The target was a flavin reductase-like domain-containing protein from Pseudomonadota. The site, approached here by a nanobody, spanned a helical patch, neighboring strands and nearby loops.

Target sequence: MNHSIDPRAMRIAFGRFATGVAVVTTLAPDRAPVGLTVNSFSSVSLDPPLVLWGLMQRSALLPVFLESPRFAVNVLAAEQQALSDRFASRADDRFAGVGWEPGGDGMPLLHDALARFECAVEHVFEAGDHLMFLGRVERFEHRDGDPLLFFSSRYAALRPAALAA

Starting nanobody: EVQLQESGGGLVQAGGSLRLSCAASGRTKFIISMGWFRQAPGKEREFVAEIKWGSGITYYADSVKGRFTISRDNAKNTVYLQMNSLKPEDTAVYYCAALLVTRGLKTYWGQGTQVTVSS

Folding the sequences together gives this model.
Amino acid sequence: MNHSIDPRAMRIAFGRFATGVAVVTTLAPDRAPVGLTVNSFSSVSLDPPLVLWGLMQRSALLPVFLESPRFAVNVLAAEQQALSDRFASRADDRFAGVGWEPGGDGMPLLHDALARFECAVEHVFEAGDHLMFLGRVERFEHRDGDPLLFFSSRYAALRPAALAA
Amino acid sequence: EVQLQESGGGLVQAGGSLRLSCAASGRTKFIISMGWFRQAPGKEREFVAEIKWGSGITYYADSVKGRFTISRDNAKNTVYLQMNSLKPEDTAVYYCAALLVTRGLKTYWGQGTQVTVSS
Repeated sequence: MNHSIDPRAMRIAFGRFATGVAVVTTLAPDRAPVGLTVNSFSSVSLDPPLVLWGLMQRSALLPVFLESPRFAVNVLAAEQQALSDRFASRADDRFAGVGWEPGGDGMPLLHDALARFECAVEHVFEAGDHLMFLGRVERFEHRDGDPLLFFSSRYAALRPAALAA
Repeated sequence: EVQLQESGGGLVQAGGSLRLSCAASGRTKFIISMGWFRQAPGKEREFVAEIKWGSGITYYADSVKGRFTISRDNAKNTVYLQMNSLKPEDTAVYYCAALLVTRGLKTYWGQGTQVTVSS
């Protein structure tokens, strides 16, 4: 870390870039579903179809994601803030009461997500305090709807179209 | 850099046992798995066994199931292969392999240790 950079100020500055919100899911070795909320999802390439997301090196889920050959990205819709909070929490069973269905090889796919990408791990690399996961998309789907947004450390929504007074 | 140091090879009579060890050193912060491959003269290198570093789950080639046991000591960054009921067809150079993240996802290989099983 550059000693002249204030981490709190940097985090605030990073927050000025509005993002969507996603839940990344996989299977633990015992086939139990695992997932966590991220705002680091990025599309990378169409040919080959690649996506990217990052996981803090200190995450308790790091060994699970490192050992799994696959993951899914579930892009959350505006009405799914509760799901985002659940997968950002420290709950022991984040999937209790959560609607989901198995995709290819049993990969957990969350119900009603705006988009779902089923990926094979293409590459993993160290980037400071994170590991970055590059995934090759094997299957995807999407639906119409408004996204759940994240801005300045707060959830946000698209502004509704203005109506005549 | 990662270095893999193998030991435990040798000559043994059929039906006997050997235990191989492989210690990883260097940049070993993110080991995903370690395992063993073997190569007999004139044959392609083939998978023998793998252990996932975090979960401890093991995988074996069909030809060694029930006879070989892979295990690990995470504190020593060391993987072991217990080889029981050895057969002449187990004769090969055994290579330790480690999958880890260093600058990227990469497999590292040991220099190999000879196992010879006599009739």

All structures and binding effects described here were computed, not measured. Numbering runs sequentially along each chain rather than by an antibody scheme.

Initially, the nanobody's CDR1 loop lay against target Leu62, Leu66 and Leu131, CDR2 met Pro29 and Glu67, and CDR3 touched the strand at Val124 and Phe125. Each step mutated the template, meaning the best design so far.

Step 1 combined W53Y and L105R. Binder Trp53 had grazed target Glu67, while Leu105 shared a backbone hydrogen bond with target Val124. The variant was predicted to bind far worse. It had no reliable pose, leaving the cause unclear.

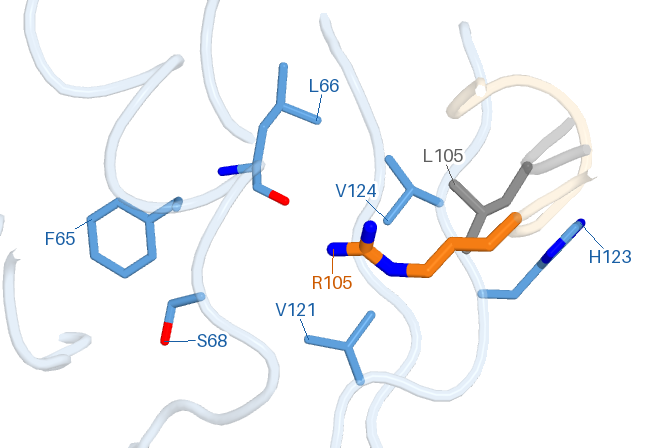
L105R overlaid on the template's pose near target His123 and Val124, with the old side chain gray, the new one orange and target residues blue. In every panel, a dashed line is a polar contact in that particular model; some don't hold up in repeat predictions, and the text doesn't count them.

Step 2 tried S55R, T102I and L105K. Ser55 had touched target Pro29 and hydrogen-bonded to Glu67, Thr102 skimmed target Glu126, and Leu105 held its backbone bond. By the model, binding was far less likely. Again the nanobody could not be placed confidently. Both variants put a positive charge at 105, a possible liability, though neither isolated it.

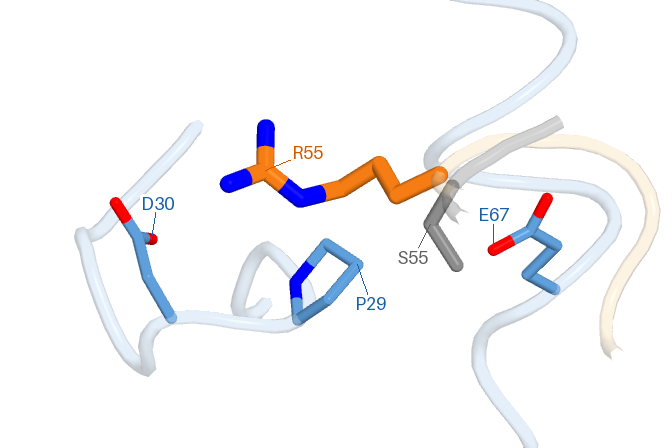
S55R overlaid on the template's pose beside target Pro29, Asp30 and Glu67.

Step 3 made S55F and L105M, replacing the residues bonded to target Glu67 and Val124. This pair was predicted to bind better and became the template. Phe55 traded its hydrogen bonds for packing against target Pro29, Pro63 and Val64. Met105 kept the backbone bond and added contact with target His123 and Val124. Either could have helped by burying more surface.

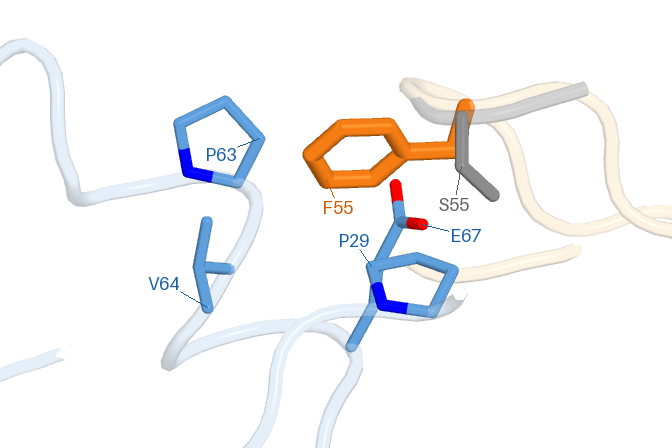
S55F with target Pro29, Pro63, Val64 and Glu67.

In step 4, R103E reversed the charge of a residue that only brushed target Phe125 and Glu126. Predicted binding was about the same, and the template stayed. The glutamate remained just as peripheral, suggesting that this side chain mattered little.

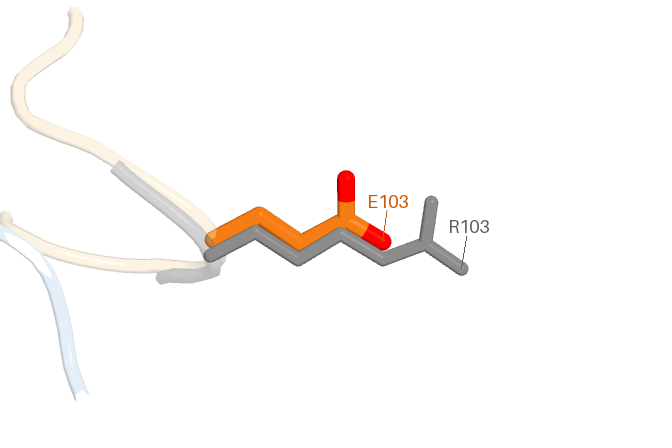
R103E, with no target residue near enough to draw.

Step 5, K52F, replaced a lysine resting against target Glu67. The model found binding about equally likely, so Lys52 was retained. The ring made the same contact, implying that a positive charge was not essential there.

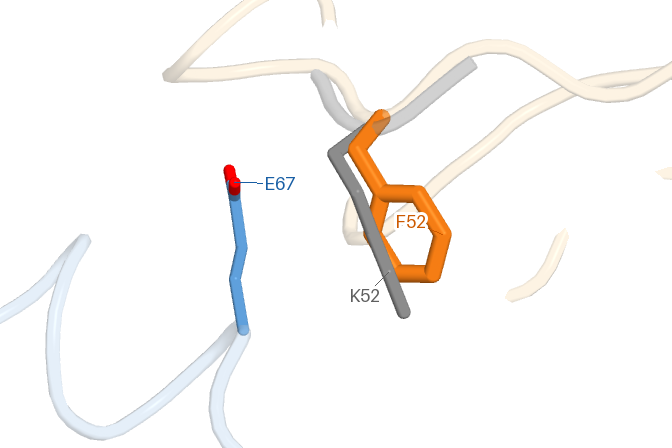
K52F beside target Glu67.

Step 6 paired K29R with V101T. Lys29 had hydrogen-bonded to target Gln57, and Val101 sat against target Val124 and Phe125. The result was predicted to bind far worse. Arg29 kept the bond and Phe55 gained contact with target Glu67, but Thr101 lost target Phe125. Putting a hydroxyl in a greasy spot may have been costly, although the arginine could also have contributed.

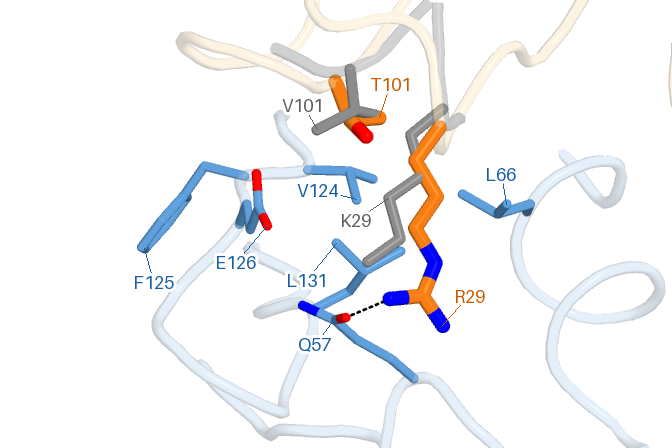
V101T and K29R with target Gln57, Val124 and Phe125.

Step 7 was I32M, at a residue touching target Leu66 and Glu67. Binding became less likely, by the model. Methionine reached only Leu66, and its flexible chain perhaps fitted less snugly than branched isoleucine.

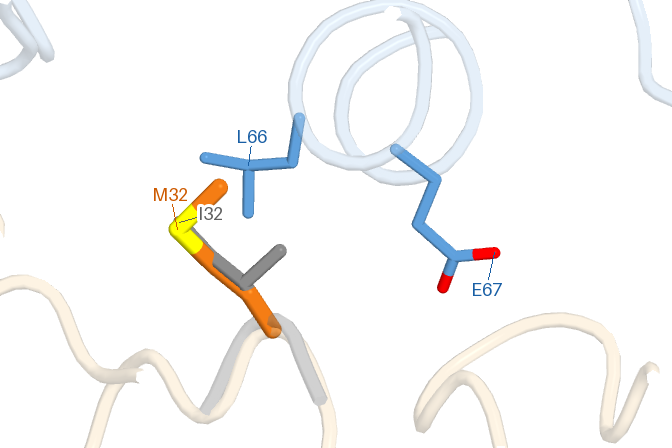
I32M beside target Leu66 and Glu67.

Step 8 changed CDR2 with G54Y, F55S and I57F. Gly54 had bonded through its backbone to target Glu67, Phe55 covered target Pro29, Pro63 and Val64, and Ile57 touched Pro29 too. Predicted to bind better, this design became the template. Tyr54 kept the backbone bond while lying across target Pro63, Leu66 and Glu67. The restored Ser55 and the Trp53 backbone hydrogen-bonded to that glutamate, and Phe57 met target Pro29 and Asp30. Moving the ring from 55 to 54 plausibly let packing and hydrogen bonding coexist, but the credit belongs to the set.

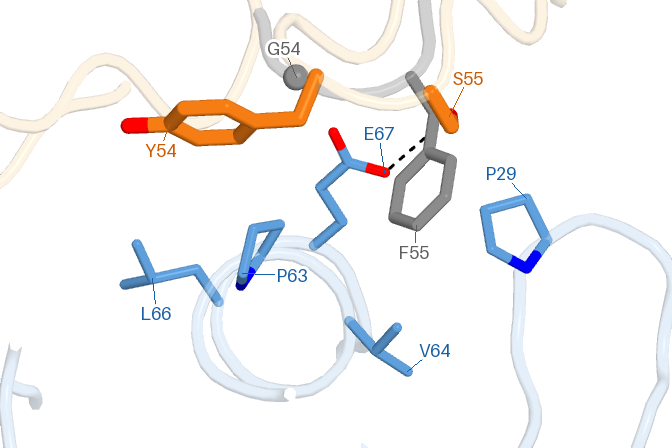
F55S and G54Y with target Pro29, Pro63, Leu66 and Glu67.

Step 9, F30Y, added a hydroxyl to a ring nestled among target Gln57, Leu62, Leu66 and Leu131. Predicted binding hardly changed, and Phe30 stayed. Tyrosine kept those neighbors and hydrogen-bonded to Gln57. Elsewhere, Lys29 gained a salt bridge to target Glu126 while Val101 lost target Phe125, so gains and losses may have canceled.

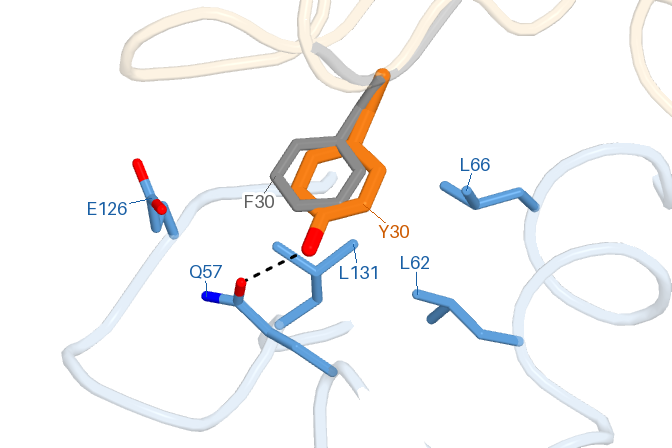
F30Y among target Gln57, Leu62, Leu66 and Leu131.

Step 10 introduced W53Q, V101S and G104Y. The Trp53 backbone had bonded to target Glu67, Val101 pressed on target Val124 and Phe125, and Gly104 lightly touched the same strand. The model judged binding far less likely and gave no dependable pose. A polar residue at 101 was again a suspect, as was crowding at 104.

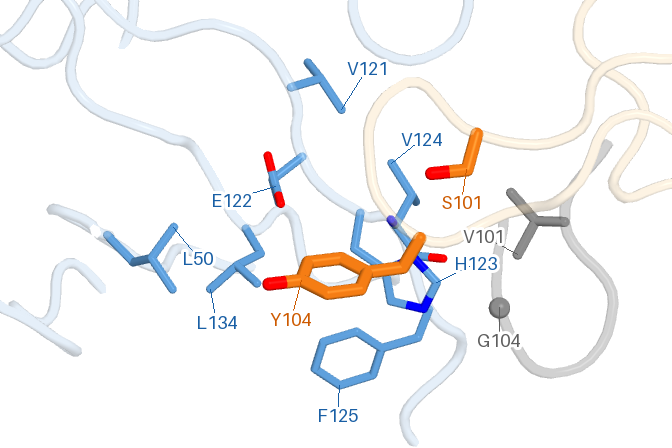
V101S and G104Y overlaid on the template's pose near target His123, Val124 and Phe125.

Step 11 altered CDR1 with K29D, F30L and I32L. Lys29 now only grazed target Gln57, Phe30 occupied the leucine patch, and Ile32 touched target Leu66. This trio was predicted to bind far worse. Asp29 sat near the likewise negative target Glu126, Leu30 retained only target Leu131, and Leu32 still met Leu66. CDR2 also lost contacts. Repulsion and thinner packing were both likely contributors.

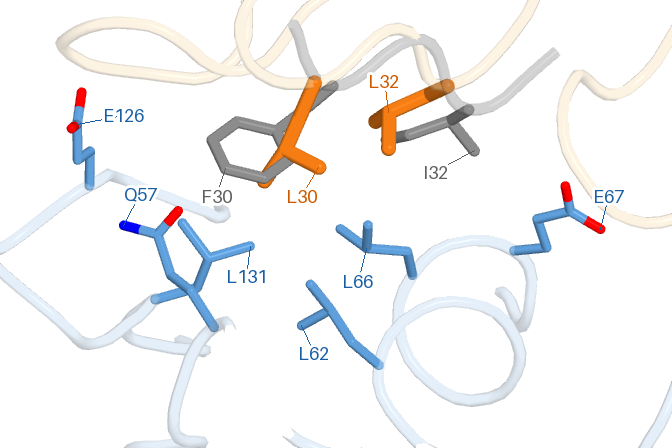
F30L and I32L with target Leu62, Leu66 and Leu131.

In step 12, R27G and I32Y replaced the arginine salt-bridged to target Glu126 and the isoleucine against target Leu66. Binding was far less likely, by the model. No trustworthy pose emerged, but glycine cannot form that bridge, and tyrosine may have been too bulky.

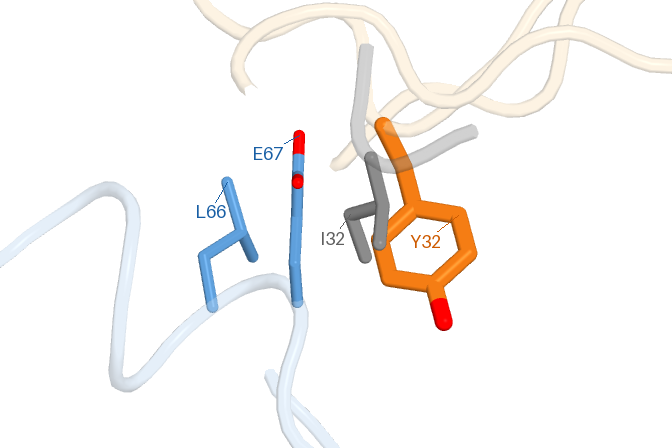
I32Y beside target Leu66 and Glu67.

Step 13 brought K29E, Y54I and T102I. Lys29 and Thr102 had skimmed target Gln57 and Glu126, respectively, while Tyr54 spanned target Pro63, Leu66 and Glu67. The variant was predicted to bind worse. Ile54 kept its backbone bond but packed only against Pro63, Glu29 lay near target Glu126, and Ile102 made no lasting contact. Like charges and the missing ring were plausible causes.

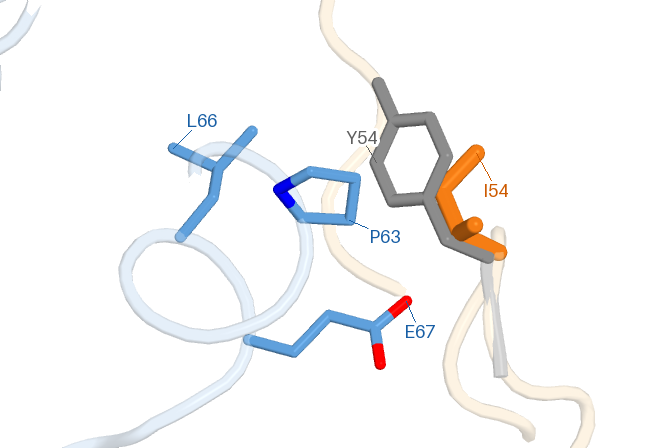
Y54I with target Pro63, Leu66 and Glu67.

Step 14, V101Y, enlarged the residue against target Val124 and Phe125. This mutation alone made binding far less likely in the model. Tyrosine hydrogen-bonded to the target backbone at Leu66 and Ser68 and touched Leu66, Val121 and Val124, but the pose shifted. Although CDR1 found other contacts, Arg27 lost its salt bridge and Phe30 left target Gln57 and Leu62. The ring apparently fitted only by displacing the nanobody.

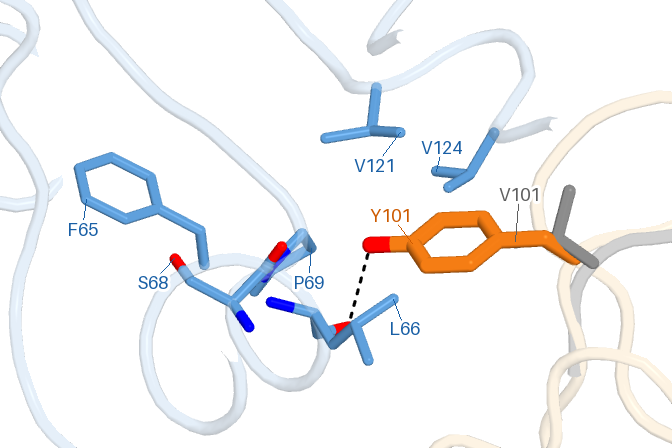
V101Y, with the template overlaid on the variant's pose, near target Leu66, Ser68, Val121 and Val124.

Step 15 made T102D, at a threonine in marginal contact with target Glu126. The design was predicted to bind better and became the template. Asp102 remained marginal, but the Arg103 backbone now hydrogen-bonded to that glutamate, and binder Phe30 packed against it. The aspartate's own contacts did not explain the gain; it may have adjusted the loop's shape.

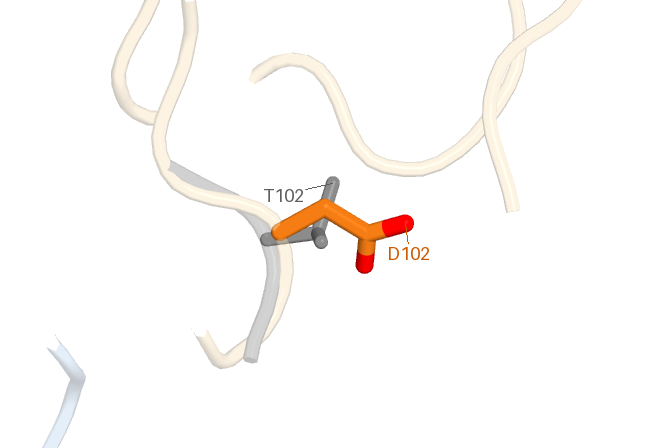
T102D, with no target residue close enough to show.

Step 16 combined R27H, F30R and Y54N, changing the salt bridge to target Glu126, the ring on the leucine patch and the ring across the helix. The combination was predicted to bind worse. His27 had no stable contact. Arg30 hydrogen-bonded to target Gln57 but packed only against Leu62 and Leu66, while Asn54 kept just target Pro63 and its backbone bond. CDR3 also lost contacts, suggesting a broadly loosened interface.

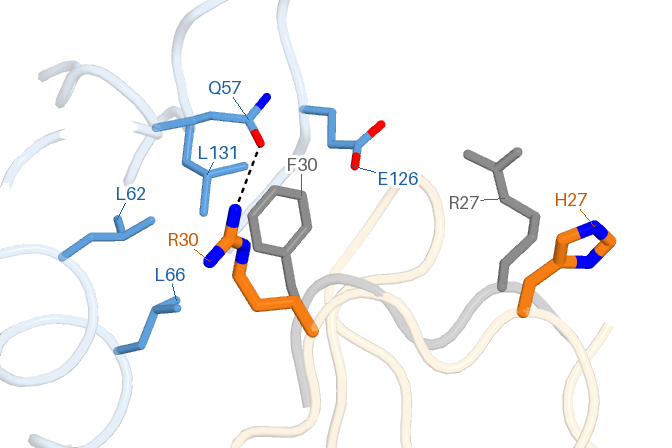
F30R and R27H with target Gln57, Leu62, Leu66 and Glu126.

The best design came from step 15 and carried G54Y, I57F, T102D and L105M. It was predicted to bind far better than the starting nanobody, with a confidently modeled interface.

Final nanobody: EVQLQESGGGLVQAGGSLRLSCAASGRTKFIISMGWFRQAPGKEREFVAEIKWYSGFTYYADSVKGRFTISRDNAKNTVYLQMNSLKPEDTAVYYCAALLVDRGMKTYWGQGTQVTVSS

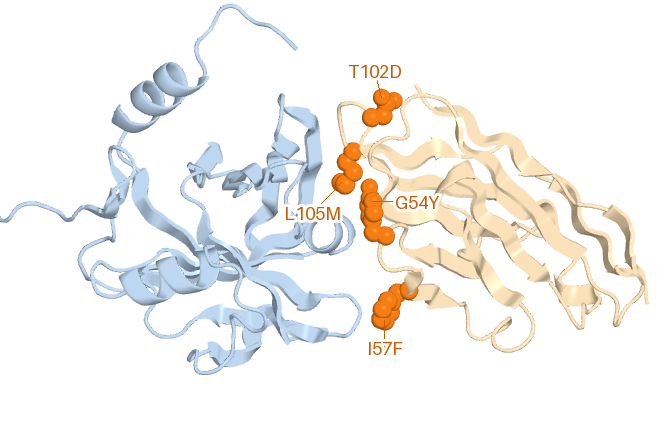
The final complex, with the target pale blue, the nanobody pale orange and side chains that differ from the start as orange spheres.

For this target, the predictions favor an aromatic ring at binder position 30 on the leucine patch, isoleucine at 32 beside it, and Arg27 paired with target Glu126. In CDR2, they favor rings at 54 and 57 against the target's prolines, with Ser55 and the loop backbone hydrogen-bonding to target Glu67. In CDR3, they favor small, nonpolar Val101, aspartate at 102, and Met105 along the target strand. Positions 52 and 103 each tolerated a very different side chain.

The clearest things to avoid are a bulky ring at 101 and methionine at 32. Combined mutations also argue, less directly, against polar residues at 101, negative charge at 29, positive charge at 105, and removing the rings at 30 and 54.